# Designing a minibinder for a Knr4/Smi1-like protein

The target is a Knr4/Smi1-like domain-containing protein from Bacteroidales.

Target sequence: MIGTPASDEQVLCAEQELGVKFSSDYIDFIKNFGTAYAGMMINALDGNENVVEETKSLREVHPEVTDTYVISDDGSGNPIMINSKGEVEIYYHDSDAEIKTIAPSLEQYIEDNFPEW

Starting binder: PSEEELIKEVAEKVIKELKKEFPDVTIEIERIERDGLLIFQLTASDKNGVEIGRVYVFKKKDRIYSFFSGPLFPENADSFYKNVANQ

In silico complex, binder last:
């Protein structure tokens, strides 16, 4: 399925459903492109692996996760999330369930990982 | 060259690589503007005319990006993306 750009109403509904505020760069991404590959798959509000479904799935197993939302994974089943400060984090669900910050923003994360043309 | 010409040149490179990787796909290009971005949107269709891929080529700051969407790119998107970007 081709990614569907999100509307303002869809963004507000998703924020309310998850109890989060999406960062401005994530909002810009999903309103322009929907779910798209930008050096990694970035999940928006469309499709089966959308940010709402993926975040709820993580919280079902790890209910202590309340202020982040899941936008991708690392290809090994570790969720990539954005927190309330707009920082990009990876959730390593090895034995200690470690969370590490891997970029200060989604925009920076894409720039760091996108091949130069 | 103008900003538009630079972005279009990259979009045409993407078309060339898509046709090399997927020779049976038909690709159309459309110039759009959205939220202050000039985007060349590529639409890839199968032999039945069904849209199976979309590419957005645009410039932000000093970089030209190509973002990919659709089933044409699902499980091997990372490999295809790196092959296209490194051409």

Every structure and every effect on binding described here is computed, not measured.

1. Q: Which binds more tightly, V14I+R63V or the starting binder, our first working design? A: Neither; they are predicted to be equivalent, so the start stays. Ile14, in the binder's first helix, loses valine's contact with target Trp117. Val63, on strand 4, gives up arginine's hydrogen bonds to the target backbone at Glu111 and Phe114. The contacts don't explain why these losses are tolerated.

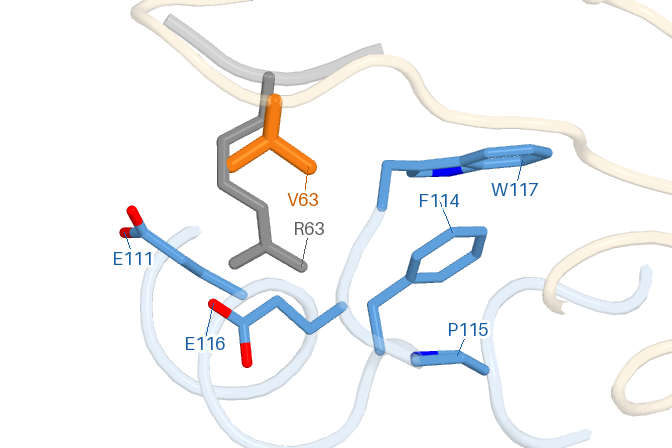
R63V near target Glu111 and Phe114, with the old side chain gray, the new one orange and target residues blue. Throughout, dashed lines are the polar contacts of just the one model drawn; the discussion ignores those that don't recur across predictions.

2. Q: Does D78K+Y81S do anything to binding? A: Not really; it is modelled as neutral and is not kept. In binder helix 2, Lys78 rests against target Tyr37 where aspartate made a hydrogen bond. Ser81 loses tyrosine's packing with target Tyr37 and Pro115 but hydrogen-bonds to the backbone of Pro115 and Trp117, which may compensate.

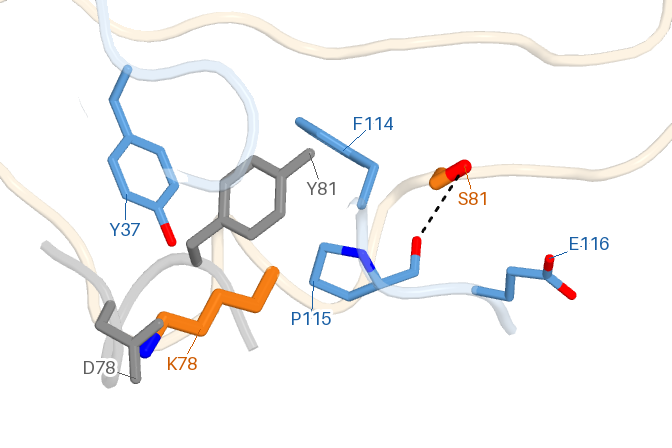
D78K+Y81S near target Tyr37 and Pro115, with the old binder laid onto the new pose.

3. Q: Is Y81A+V84I worse at binding than the working design? A: No, the predictions are comparable, and neither replacement stays. Binder Ala81 still touches target Tyr37 but no longer reaches Phe114 or Pro115, while Ile84 meets target Trp117 as valine did. A ring at position 81 appears dispensable.

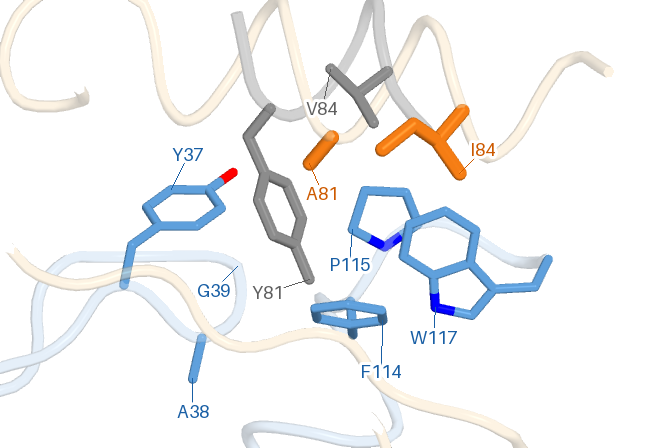
Y81A+V84I beside target Tyr37, Phe114, Pro115 and Trp117.

4. Q: Would Y81W bind more weakly than the working design, or more strongly? A: Probably neither; the computed result is roughly equal, so tyrosine stays. The larger ring keeps target Phe114 and Pro115 and trades Tyr37 for Trp117, apparently an even exchange.

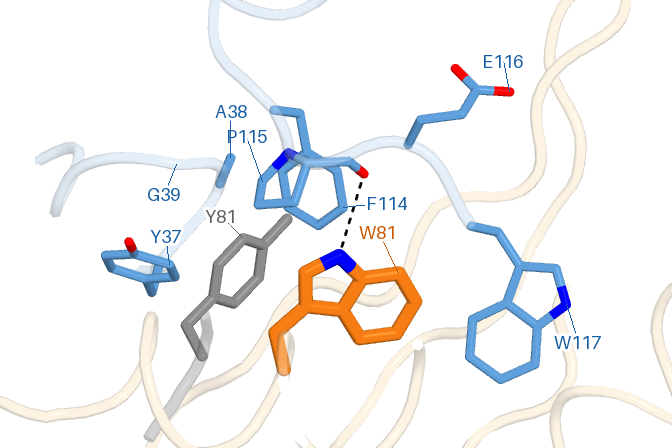
Y81W among target Tyr37, Phe114, Pro115 and Trp117.

5. Q: If R63E+Y81I were built, would it beat the working design? A: Probably not; it is predicted to fall far short and is dropped. No reliable bound arrangement emerges. Since binder position 81 tolerates several side chains and an uncharged 63 was accepted, one plausible cause is repulsion between Glu63 and target Glu111 and Glu116, though neither replacement is tested alone.

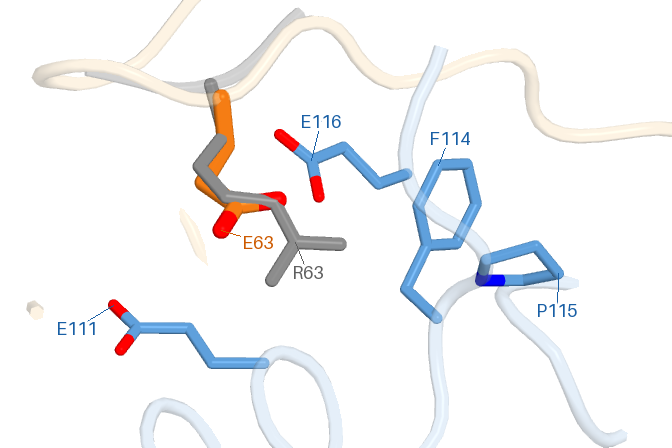
R63E near target Glu111 and Glu116, with the variant laid onto the earlier design's pose.

6. Q: Compare F68Y with the working design: which binds more tightly? A: They look equivalent in the prediction, and phenylalanine stays. Either ring on binder strand 4 lies against target Tyr37, and the backbone hydrogen bond between the two residues persists. The added hydroxyl seems to offer little.

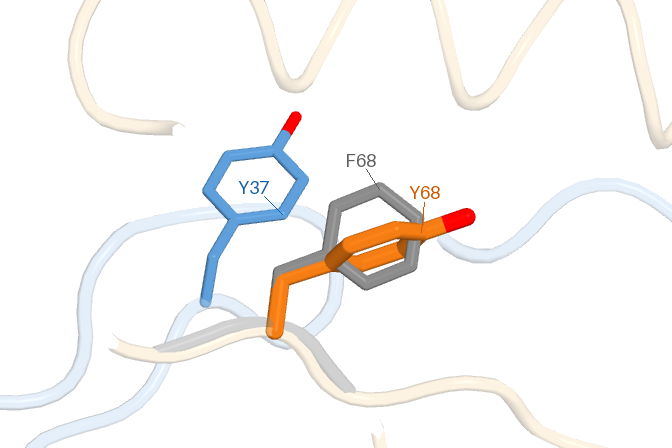
F68Y beside target Tyr37.

7. Q: Does F67L+F68R affect binding at all? A: Yes, it greatly weakens predicted binding and is rejected. On strand 4, binder Phe67 nestles among target Phe29, Phe33, Ala38, Ile110 and Phe114; the smaller leucine misses Ile110. Binder Arg68 keeps the backbone bond to target Tyr37 but loses the packing, and helix 2 also loses contacts with that tyrosine. Either missing ring could be responsible.

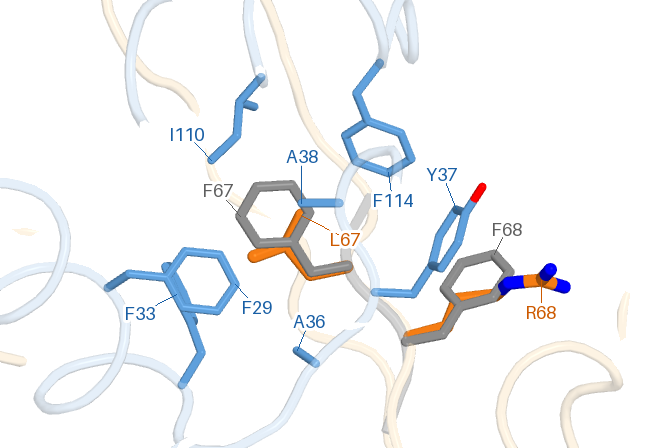
F67L+F68R with target Phe29, Phe33, Tyr37, Ile110 and Phe114.

8. Q: Would S66I+Y81S make binding weaker or stronger? A: Stronger, the prediction says, and this becomes the working design. On binder strand 4, Ile66 packs against target Trp117 without serine's hydrogen bond, while Ser81 only grazes that tryptophan. Binder Ile39 and Phe73 gain contacts with target Phe33 and Tyr37, respectively. A greasier neighbor may suit the tryptophan, but the two replacements are not separated here.

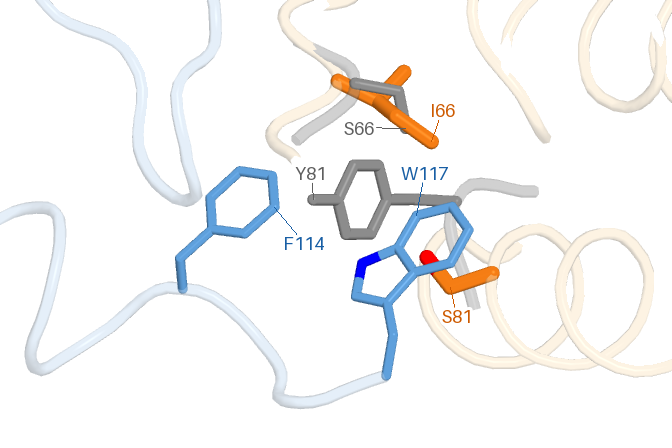
S66I+Y81S near target Phe114 and Trp117, with the old binder laid onto the new pose.

9. Q: Is P71L worse at binding than the working design? A: Yes, it is predicted to be worse, so proline stays. In the binder loop after strand 4, Pro71 sits against target Met1, whereas leucine finds no lasting partner. Proline's rigid ring may hold the loop in position.

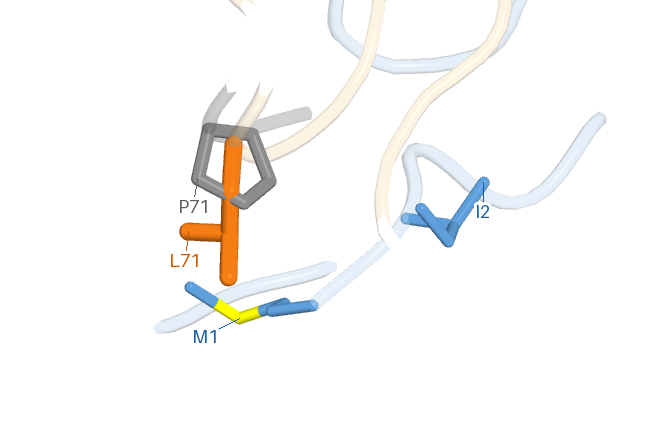
P71L near target Met1 and Ile2.

10. Q: Assuming D35N were built, would it bind better than the working design? A: Most likely, yes, by the computed result, and it is carried forward. Asp35, in a binder loop, sits near the negative charge of target Asp28. Neutral asparagine hydrogen-bonds to target Asn32 and the backbone of Lys31. The gain plausibly combines less repulsion with an amide that can donate hydrogen bonds.

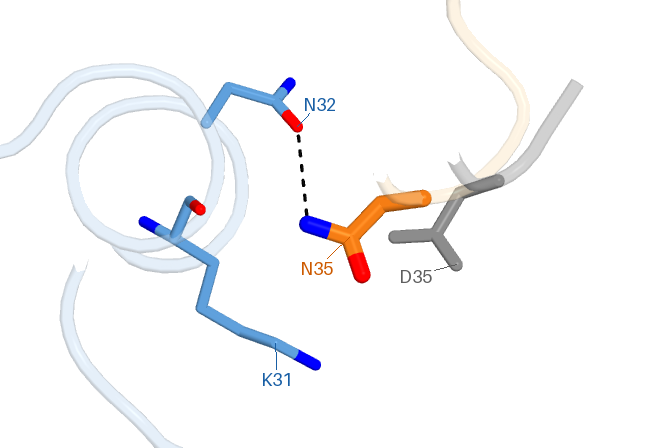
D35N near target Lys31 and Asn32, with the old binder laid onto the new pose.

11. Q: Which holds the target more tightly, F67M+F68W or the working design? A: The working design is expected to, and it stays. Binder Met67 keeps target Phe29 and Phe33 and adds Ala36, but loses Ala38, Ile110 and Phe114. Binder Trp68 retains only the backbone bond to target Tyr37. Shape seems to matter here as well as hydrophobicity.

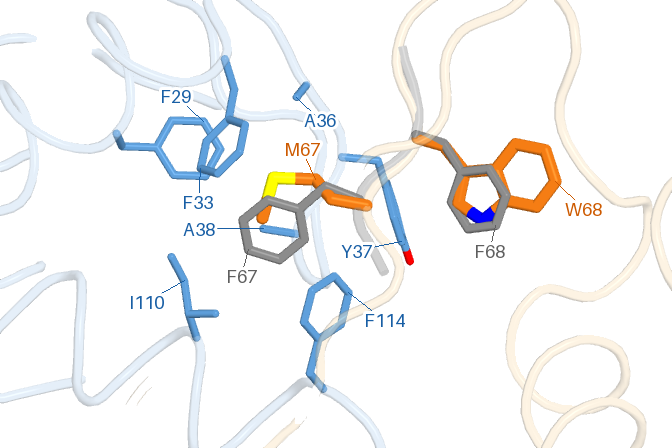
F67M+F68W with target Phe29, Phe33, Tyr37, Ile110 and Phe114.

12. Q: Does V10L+N35S change binding? A: Yes, modelled binding weakens, and the pair is set aside. Leu10, in binder helix 1, loses valine's contact with target Trp117. Binder Ser35 merely brushes target Asp28 and Asn32, perhaps being too short for asparagine's hydrogen bonds. Both losses could contribute.

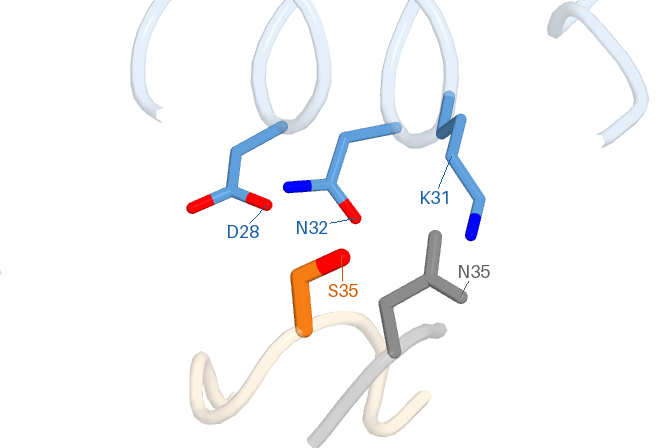
N35S near target Asp28, Lys31 and Asn32.

13. Q: Is R54V+F73I a poorer binder than the working design? A: No, it is predicted to be better, and both replacements are kept. Val54, on binder strand 3, touches target Ile2 as arginine did, while Ile73, in a binder loop, only skims target Tyr37, where phenylalanine packed. Binder Arg63 gains packing with target Phe114. A small nonpolar partner may suit Ile2, but neither replacement can take sole credit.

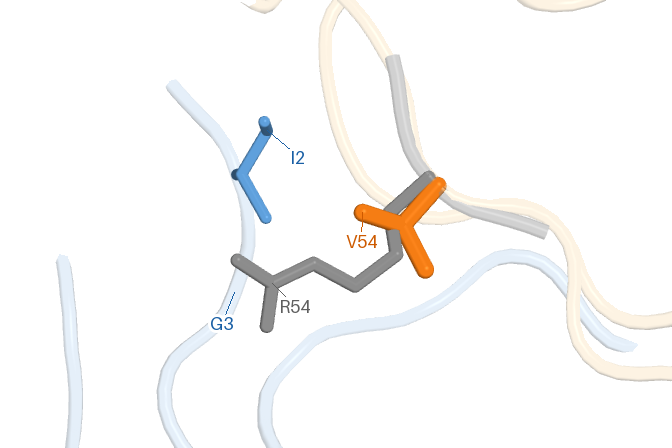
R54V beside target Ile2 and Gly3.

14. Q: Would G53I bind more weakly or more strongly? A: More weakly, going by the prediction, so glycine stays. On binder strand 3, Gly53 lies just within reach of target Ile2, and isoleucine makes no consistent contact. The contacts offer no clear explanation.

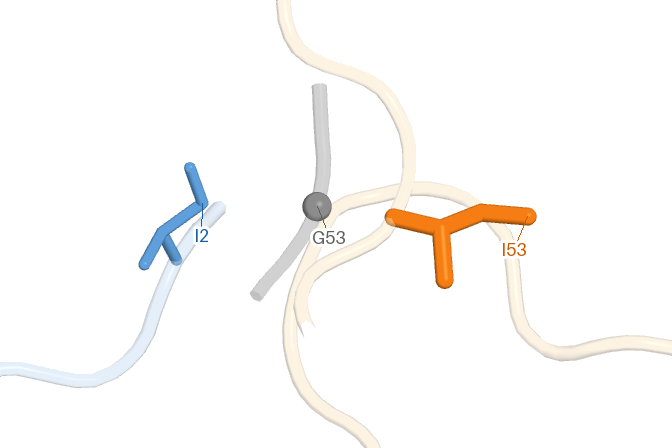
G53I near target Ile2.

15. Q: If F67K+D78E were made, would it beat the working design? A: Probably not; predicted binding is far worse, and it is discarded. The complex cannot be modelled reliably. Binder Asp78 has no stable target contact at this stage, so the likelier cause is a charged lysine facing the hydrophobic pocket that binder Phe67 occupied, though this remains an inference.

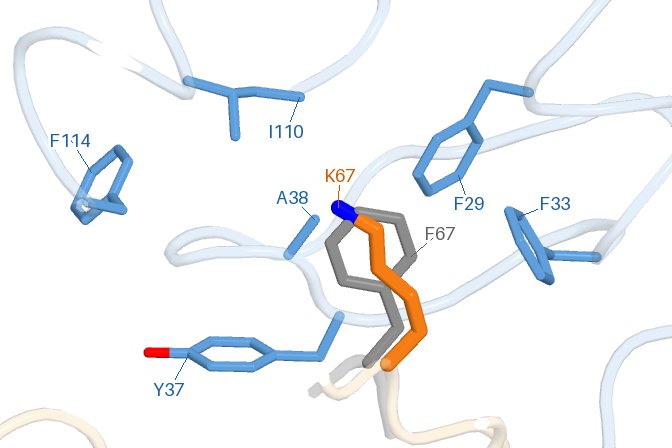
F67K with target Phe29, Phe33, Ile110 and Phe114.

16. Q: Compare R63Y with the working design: which binds more tightly? A: The working design is predicted to, so arginine stays. Binder Arg63 now forms a salt bridge with target Glu116 alongside its hydrogen bonds to the backbone of Glu111 and Phe114. Tyrosine only leans on the two glutamates. Since valine was tolerated in design 1, tyrosine's bulk or the changed surroundings may matter as well as the lost bonds.

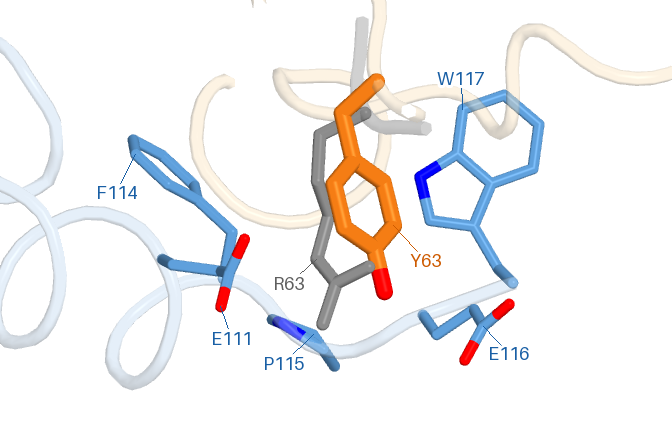
R63Y near target Glu111, Phe114 and Glu116.

17. Q: Does R34N+P71M do anything to binding? A: Yes, it weakens computed binding and is not kept. On binder strand 1, Arg34 lies along target Asn32 and bonds to its backbone; asparagine still hydrogen-bonds to that residue but loses the packing. Binder Met71 loses target Met1, as leucine did, so removing proline may explain part of the drop.

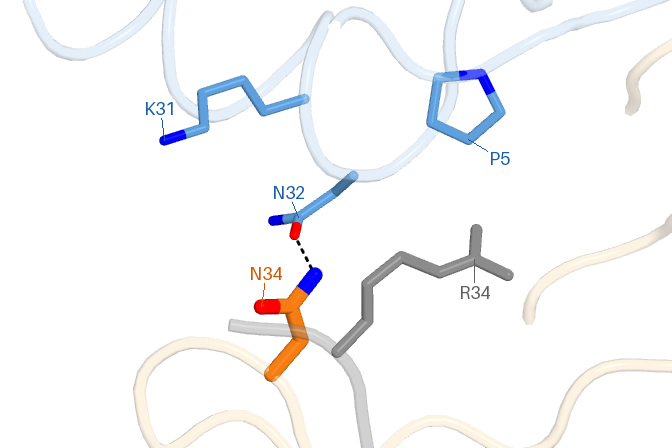
R34N near target Pro5, Lys31 and Asn32.

18. Q: Is K16E+Y65W worse at binding than the working design? A: Yes, it is predicted to be worse and is left behind. Binder position 16, in helix 1, has no lasting target contact either way. On strand 4, Trp65 meets target Ile110, Glu111 and Phe114 just as tyrosine did. Nearby, binder Asp62 and Arg63 lose hydrogen bonds to target Trp117 and Glu111, respectively. The larger ring may disturb its neighbors, though the charge reversal could also contribute.

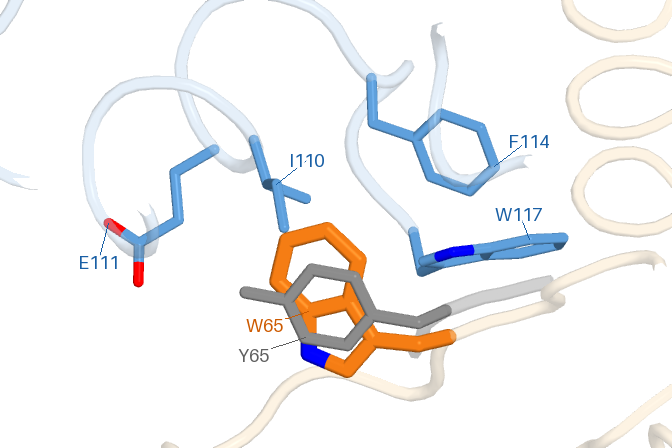
Y65W beside target Ile110, Glu111 and Phe114.

The best design overall carries D35N+R54V+S66I+F73I+Y81S. It is predicted to bind far better than the start, with a confidently modelled interface.

Final binder: PSEEELIKEVAEKVIKELKKEFPDVTIEIERIERNGLLIFQLTASDKNGVEIGVVYVFKKKDRIYIFFSGPLIPENADSFSKNVANQ

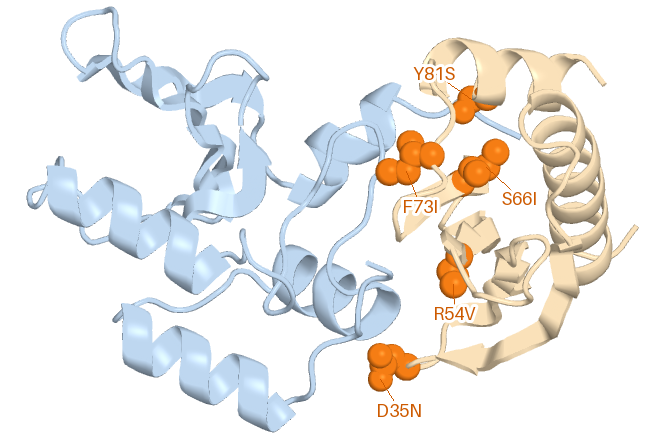
The final complex, with the target pale blue, the binder pale orange and side chains that differ from the start as orange spheres.

What does this target want from a binder? The predictions favor an interface built around binder strand 4: Phe67 in the hydrophobic pocket, Tyr65 beside it, and phenylalanine or tyrosine at 68, pairing its backbone with target Tyr37. Binder Arg63 suits the acidic patch at target Glu111 and Glu116.

Around that core, they favor the binder's Arg34 and neutral Asn35 near target Asn32, Pro71 against target Met1, Val10 against target Trp117, and glycine at 53. Binder Ile66 with Ser81, and Val54 with Ile73, are supported as pairs.

The predictions argue against charged side chains at binder positions 67 and 68, acids at 35 or 63 facing the target's own acids, and added bulk at 53 or 65, though several of these cautions rest on paired replacements.